Scientist: This site on a phosphoesterase from Gammaproteobacteria sets hydrophobic and aromatic side chains beside a charged, mostly acidic loop. How does a nanobody cover the oily part without burying charges that lack a partner?

The target sequence is: MKIGLLADTHMPGSIRELWPQVYDAFSGVDHILHAGDLHTLEVVDELGKLAPTIVSRGNGDAGIIDERIEDTWIMEWEGIRLAMIHHFPTPGKKPAEIIEAKIDRLFDRDRPDVIVYGHTHDESIHLHRDVLLVNPGSPTLPKNQSTRRGTIGLLDIEAGHVTASLFQITEGGIADHPVYTPVVRQPAG

The starting nanobody is: EVQLVESGGRLVRTGGSLRLSCAASGFTFSDYKMGWFRQAPGKEREVVAAIWIDGGIRWHADFVKGRFTISRDNAKNTVYLQMNSLKPEDTAVYYCAALSATGSAGDAEYWGQGTQVTVSS

The predicted pose of the binder on its target:
């Protein structure tokens, strides 16, 4: 199973249309997860032409009532529990105990294997103990100046393994992220 | 011929429970996102819950969250709505709909005729 990841598109204020490279990269994915800050439903409709698309409500999405938008999503695909939420504390900037306490507070008895989040526009992949934490960044308003057109992510679920990847958007297409290499979460032993 | 046939609507007291069923025929049920909608007299029809093709994604409107649960059985071409802790405000005609797997609730392709749910004080 392949899952396209993006967040913080802020459209149309950021740019009027997503880069064509994003649509090319998400061609053939099974699902698209948008970790919030749409500003308009148009981006959801356009991504929906490629695959079923759901969104975690962001700061700019208050008051939108649509079945594709929820504050927190919890899903299970191929035995993998996946959560999506717009706000989550940045791993590496917060102590591991703070990250662990936040996971417990948000998910309690339904501890996810993967958390997809956004908000910061600052893409990252972290493996926090047994939880894979992925921020795909923004494909339109990146915080990281070395990825000027922005970033997207991909999850690959196969045989109980989850691989998270980040990609930068370039003029010529989608390229490997200059810092983040793919991270694999293995089944608990 | 495409058909969506709702059943299970009846009169029930406040705090009671109901299970609605929607039997589908005449199309490939497993290719469609399914939804439950409701319309009270003098109000616009509103989406209550939706369930994606594999049942791995489910959505419930805030006004029913924690009380209603959508489910589907693709082997039986049936979608369900379990309704618990019913309130008088839940009184409406409830409709089953087949939705585009990738679109919004506004993109419903097929509709049932509806089933009346009445919740008494």
């Amino acid at each position: 199973m392949k899952i396209g990841l993006l967040a913080d598109t802020h459209m149309p204020g950021s740019i009027r249309e997503l880069w064509p490279q994003v649509y090319d990269a998400f061609s053939g994915v099974d699902h698209i997860l948008h970790a919030g800050d749409l500003h308009t439903l148009e981006v959801v409709d356009e991504l929906g032409k490629l695959a079923p698309t759901i969104v975690s409500r962001g700061n700019g999405d208050a008051g939108i009532i649509d079945e594709r938008i929820e504050d927190t999503w919890i899903m299970e695909w191929e035995g993998i529990r996946l959560a999506m939420i717009h706000h989550f504390p940045t791993p590496g900037k917060k102590p591991a105990e703070i990250i662990e306490a936040k996971i417990d507070r948000l998910f309690d008895r339904d501890r996810p294997d993967v958390i997809v989040y956004g908000h910061t526009h600052d893409e990252s992949i972290h493996l926090h103990r047994d939880v894979l934490l992925v921020n795909p960044g923004s494909p339109t308003l990146p915080k990281n100046q070395s990825t000027r057109r922005g970033t997207i992510g991909l999850l690959d679920i196969e045989a109980g393994h989850v691989t998270a990847s980040l990609f930068q958007i370039t003029e010529g297409g989608i390229a490997d992220h200059p810092v983040y290499t793919p991270v694999v979460r293995q089944p608990a032993g | 011929e495409v058909q969506l046939v709702e059943s299970g609507g009846r009169l029930v007291r406040t705090g009671g429970s109901l299970r609605l069923s929607c039997a589908a025929s005449g199309f490939t049920f497993s290719d469609y996102k399914m939804g439950w909608f409701r319309q009270a007299p003098g109000k616009e029809r509103e989406v209550v819950a939706a369930i994606w093709i594999d049942g791995g994604i489910r959505w419930h409107a805030d006004f029913v969250k924690g009380r209603f649960t959508i489910s589907r059985d693709n082997a039986k071409n049936t979608v369900y709505l379990q309704m618990n802790s019913l309130k008088p405000e839940d009184t409406a005609v409830y409709y089953c709909a087949a939705l585009s797997a990738t679109g919004s609730a506004g993109d419903a392709e097929y509709w049932g005729q509806g089933t009346q749910v009445t919740v008494s004080s």

Colleague: We can compare variants, each made from the running best. All structures and binding outcomes here are computed predictions, with no experimental measurement behind them. Residues are numbered sequentially along each chain, not by an antibody scheme.

Scientist: What happens with D54->P/S104->T, in CDR2 and CDR3?

Colleague: Predicted binding is reduced. Binder D54 originally grazes target H31 and W77, and binder S104 brushes target D66, E67 and R68. The variant cannot be placed reliably. Proline restricts the backbone and threonine adds a branch, but either mutation could be responsible.

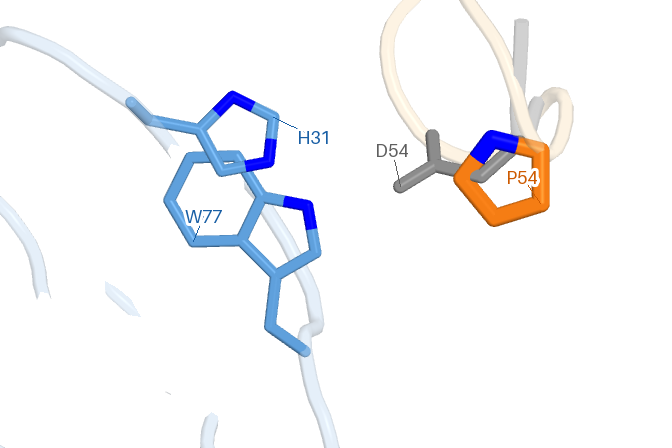
D54->P is overlaid on the earlier pose near target H31 and W77, with the old side chain gray, the new one orange and target residues blue. These views use one predicted model apiece and draw its polar contacts as dashes; a bond that most other predictions lack is treated as absent in the text.

Scientist: And G103->E, in CDR3?

Colleague: It reduces predicted binding. The glycine lies lightly against target E67 and R68, and the glutamate variant has no dependable pose. Added bulk, lost flexibility or a negative charge near target E67 might explain that.

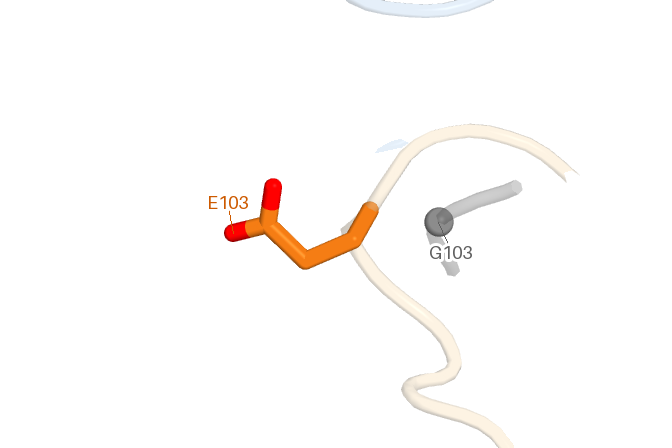
G103->E is shown with no target residue close enough to draw.

Scientist: What about D54->Y/T102->D?

Colleague: Predicted binding is reduced here too. In CDR3, T102 hydrogen-bonds to the backbone of target G48 and rests against target G48, A51 and P52. Aspartate may suit that largely nonpolar patch poorly, though the new contacts are uncertain and the tyrosine could also be at fault.

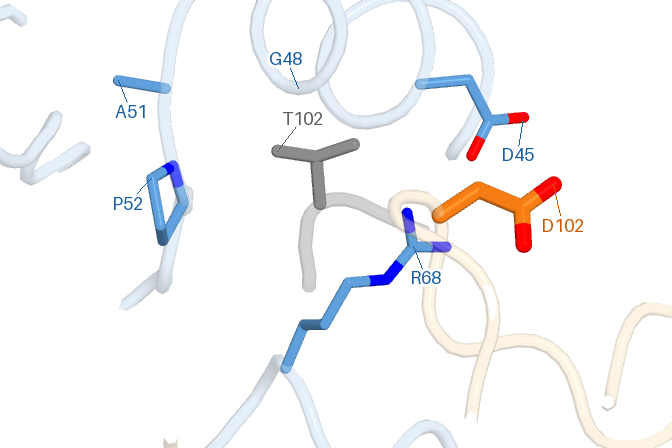
T102->D is overlaid on the earlier pose beside target D45, G48, A51, P52 and R68.

Scientist: How does D54->Y/A105->Y fare?

Colleague: The pair reduces predicted binding, so the start remains the running best. In CDR3, A105 uses its backbone to hydrogen-bond with target E67. No clear bound arrangement emerges for the variant, and either new ring might crowd the interface.

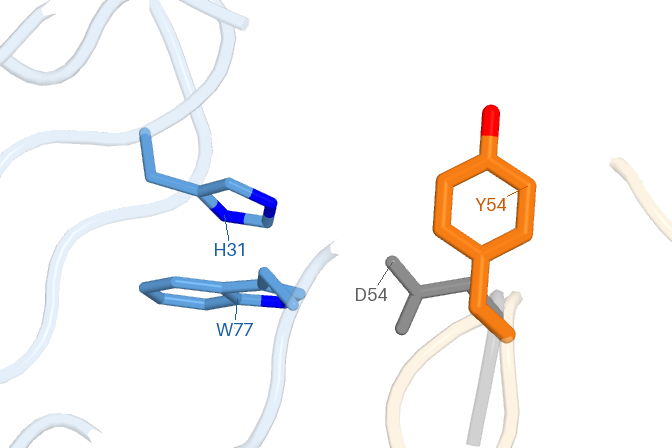
D54->Y is laid onto the earlier pose near target H31 and W77.

Scientist: What does G106->K do in CDR3?

Colleague: Predicted binding is improved, and this becomes the running best. Neither residue holds a steady contact with the target in this comparison. Elsewhere, binder A105 gains packing against target E67, while binder W59 loses its packing against target D66. A positive charge may complement the acidic loop from a distance, but the contacts do not settle the cause.

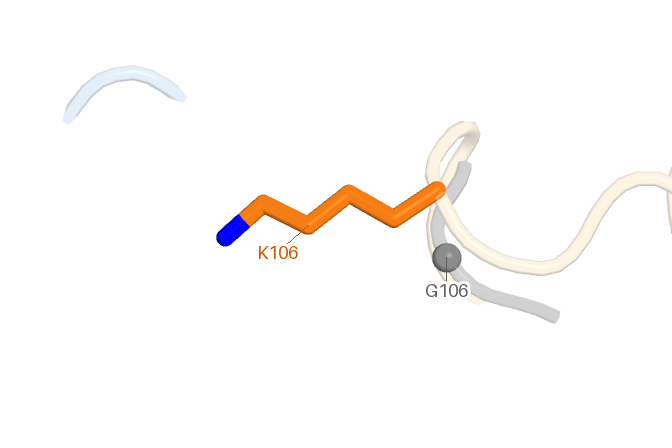
G106->K appears with no target residue within drawing range.

Scientist: And R58->T, in CDR2?

Colleague: Predicted binding is essentially unchanged, so R58 stays. Both side chains only skim target W73. Binder W59 gains packing with target D66 and a hydrogen bond to the backbone of target I69, while binder D54 loses the hydrogen bonds it makes to target H31 and W77 in the running best. These shifts may cancel.

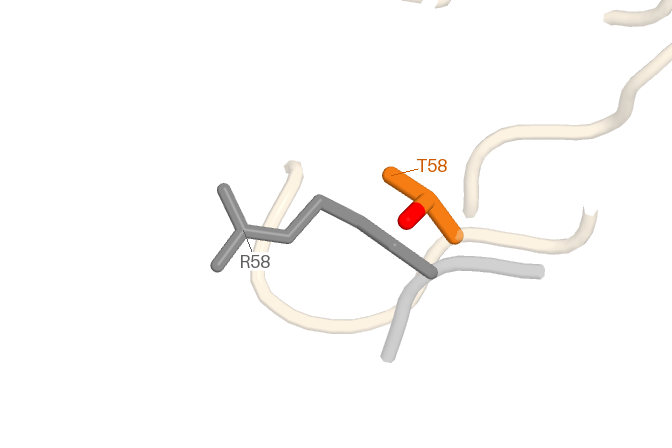
R58->T is shown without target residues, none being near enough.

Scientist: What comes of G56->I/A105->Y?

Colleague: Predicted binding is greatly reduced. G56, in CDR2, just reaches target M75, E76 and W77, while binder A105 both packs against and hydrogen-bonds to target E67. The variant finds no convincing placement. Both trials containing A105->Y lose ground, which suggests limited room there, but neither isolates it.

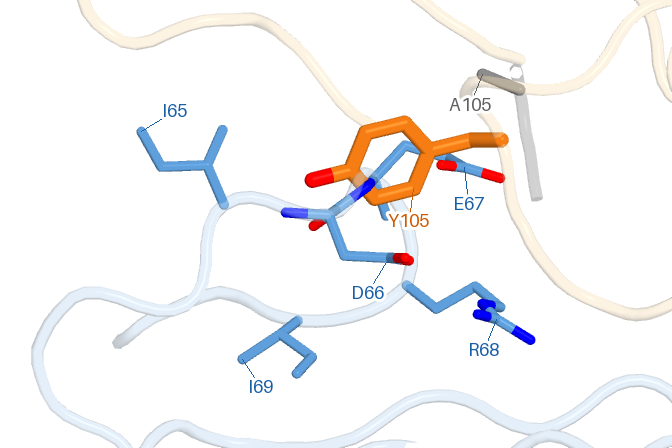
A105->Y is overlaid on the earlier pose beside target residues I65 through I69.

Scientist: What about W59->L, in CDR2?

Colleague: That sharply reduces predicted binding. The tryptophan lies against target E67 and W73, spanning the charged loop and the aromatic surface. With leucine, the pose is unresolved. Hydrophobicity alone seems insufficient, and the broad, flat indole ring is probably what fits.

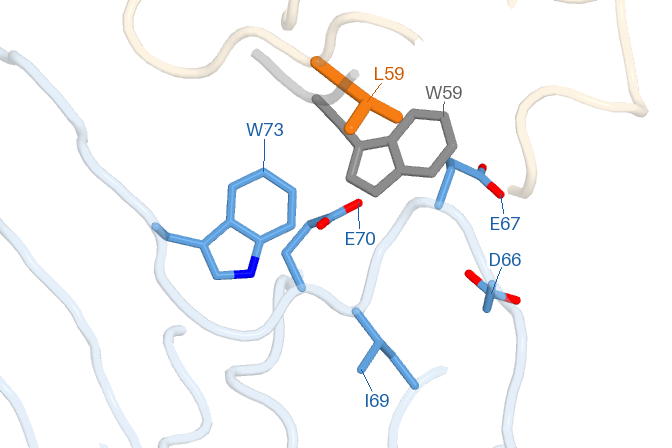
W59->L is shown with target D66, E67, I69, E70 and W73.

Scientist: And the combination D54->R/W59->L?

Colleague: Again predicted binding is greatly reduced, with no trustworthy pose. Besides removing the indole, this replaces the short acid that hydrogen-bonds to target H31 and W77 with a long cation. Since W59->L is so damaging alone, we learn only that arginine does not rescue it.

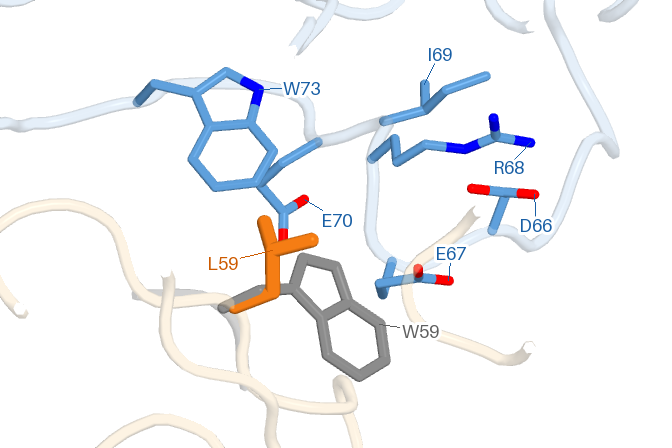
W59->L is laid onto the earlier pose near target D66 through E70 and W73.

Scientist: In CDR1, what does K33->Y do?

Colleague: Predicted binding is strongly reduced. The lysine forms a salt bridge with target E67, and the tyrosine variant cannot be positioned with confidence. Several binder residues enclose that glutamate, so it probably needs a countercharge, which tyrosine cannot supply.

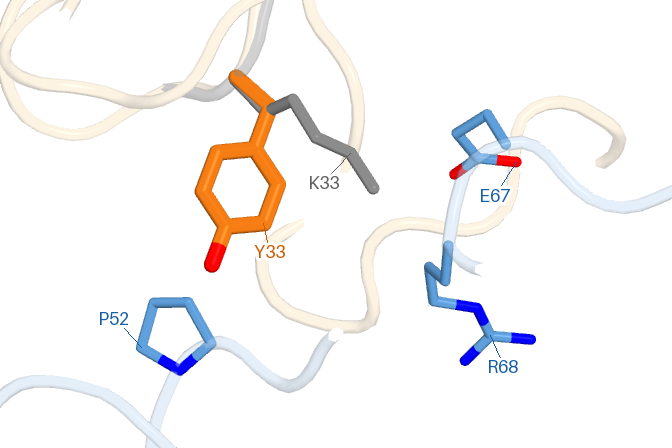
K33->Y is overlaid on the earlier pose with target P52, E67 and R68.

Scientist: How about S100->P/T102->R, both in CDR3?

Colleague: Together they improve predicted binding, and both join G106->K in the running best. Binder position 100 has no lasting target contact before or after. Where T102 rested on target G48, R102 hydrogen-bonds to the backbone of target K49 and packs against target A51 and P52. Binder W59 gains packing with target D66 and hydrogen bonds to the backbones of target D66 and I69. Meanwhile, binder D54 loses its bond to target H31, and binder A105 its packing with target E67. Proline may stiffen the loop usefully, but the credit cannot be divided.

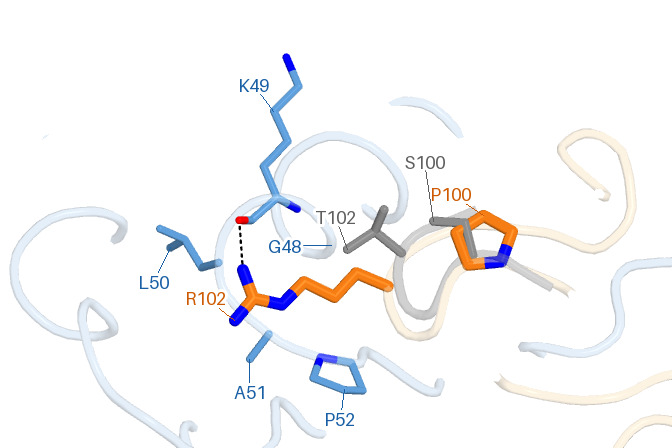
T102->R and S100->P are shown with target G48 through P52.

Scientist: What follows from R102->G?

Colleague: Predicted binding is improved, making this the running best. The contacts do not explain it: the arginine's hydrogen bond and packing disappear, glycine merely grazes target G48, P52 and R68, and binder W59 loses its bonds to the target backbone. Perhaps glycine lets CDR3 settle with less strain. The arginine's contacts are evidently dispensable in this setting.

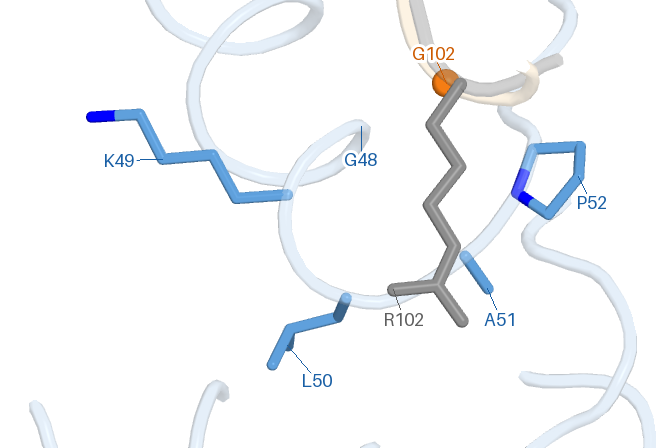
R102->G is shown beside target G48, K49, L50, A51 and P52.

Scientist: What does K33->Y do on this background?

Colleague: It greatly reduces predicted binding once more. Here the lysine packs against target E67 as well as pairing with its charge, and tyrosine leaves no reliable pose. The changes in CDR3 apparently do not relieve the need for that salt bridge.

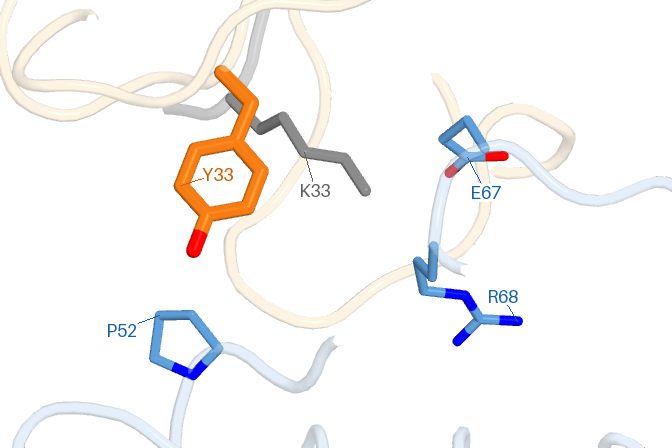
K33->Y is shown near target P52, E67 and R68.

Scientist: And G102->P/S104->L?

Colleague: Predicted binding is heavily reduced. Binder G102 makes only glancing contact, while binder S104 now sits against target R68. The variant's placement is uncertain. Proline could forbid a backbone shape that glycine allows, or leucine could crowd the target arginine; this trial cannot separate them.

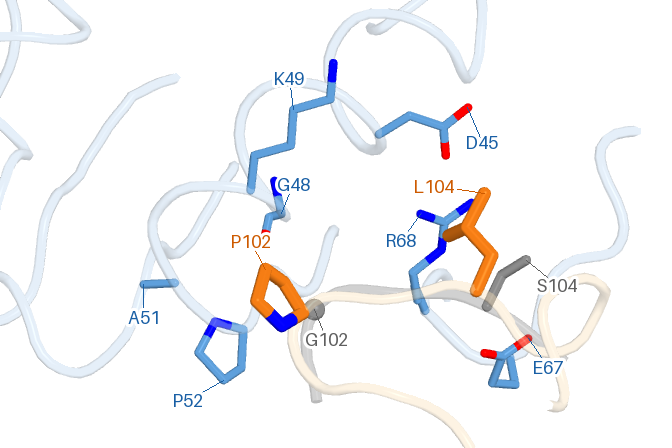
S104->L and G102->P are overlaid on the earlier pose near target residues including G48, P52, E67 and R68.

Scientist: What about I53->P, in CDR2?

Colleague: That leaves predicted binding about the same, and I53 is retained. Neither residue steadily engages the target, which may be why even proline is tolerated.

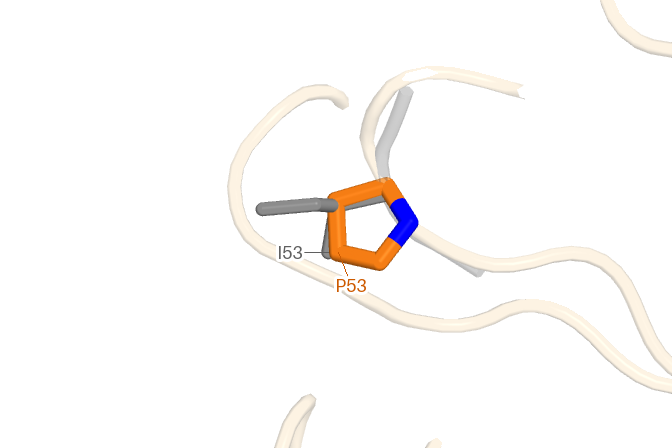
I53->P is shown with no target residue near enough to include.

Scientist: And A105->D?

Colleague: Predicted binding is greatly reduced. The backbone hydrogen bond to target E67 survives, and the aspartate even packs against that residue, but this brings negative charges together. Their repulsion probably outweighs the added contact.

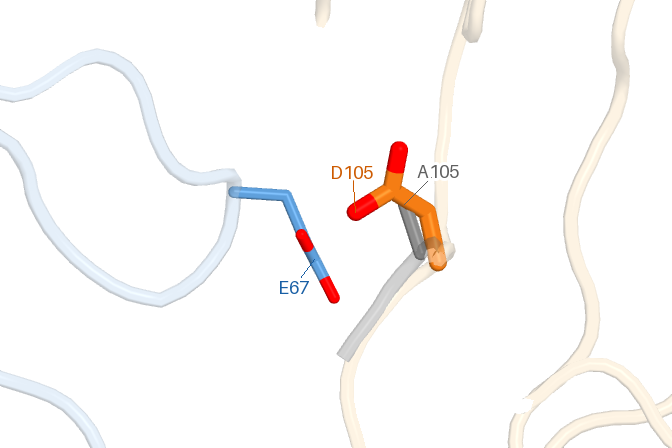
A105->D is shown next to target E67.

Scientist: Which design ranks highest overall?

Colleague: The one carrying S100->P/T102->G/G106->K relative to the start. Its predicted binding is greatly improved, though confidence in the modelled interface is moderate.

Its sequence is: EVQLVESGGRLVRTGGSLRLSCAASGFTFSDYKMGWFRQAPGKEREVVAAIWIDGGIRWHADFVKGRFTISRDNAKNTVYLQMNSLKPEDTAVYYCAALPAGGSAKDAEYWGQGTQVTVSS

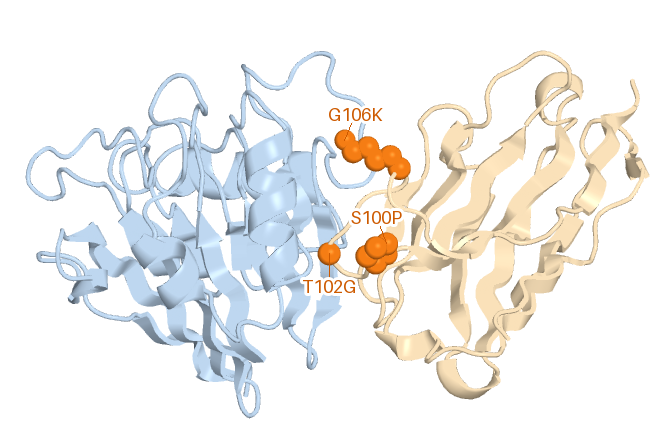
The whole final complex is shown with the target pale blue, the binder pale orange and side chains that differ from the start as orange spheres.

Scientist: So what does this target want from a binder?

Colleague: The predictions favor an interface built around target E67, with a positive partner at binder K33, a broad aromatic ring at W59 and a backbone hydrogen bond from small, neutral A105. Binder D54 offers hydrogen bonds to target H31 and W77, and compact S104 meets target R68, though neither is mutated alone.

Other support comes from positions these trials never vary. Binder A50 touches target E67, binder W52 covers target P52, I54, E67 and R68, and binder I57 fills the hydrophobic patch of target I54, W73, M75 and W77. Framework K65 forms a salt bridge with target E70.

In CDR3, the predictions favor glycine at 102 alongside proline at 100, with lysine at 106. They disfavor acids at 103 or 105, tyrosine at 33 and leucine at 59. Like charges persist between binder D62 and target E70, and between binder K106 and target R68, so charge matching appears to matter most right around target E67.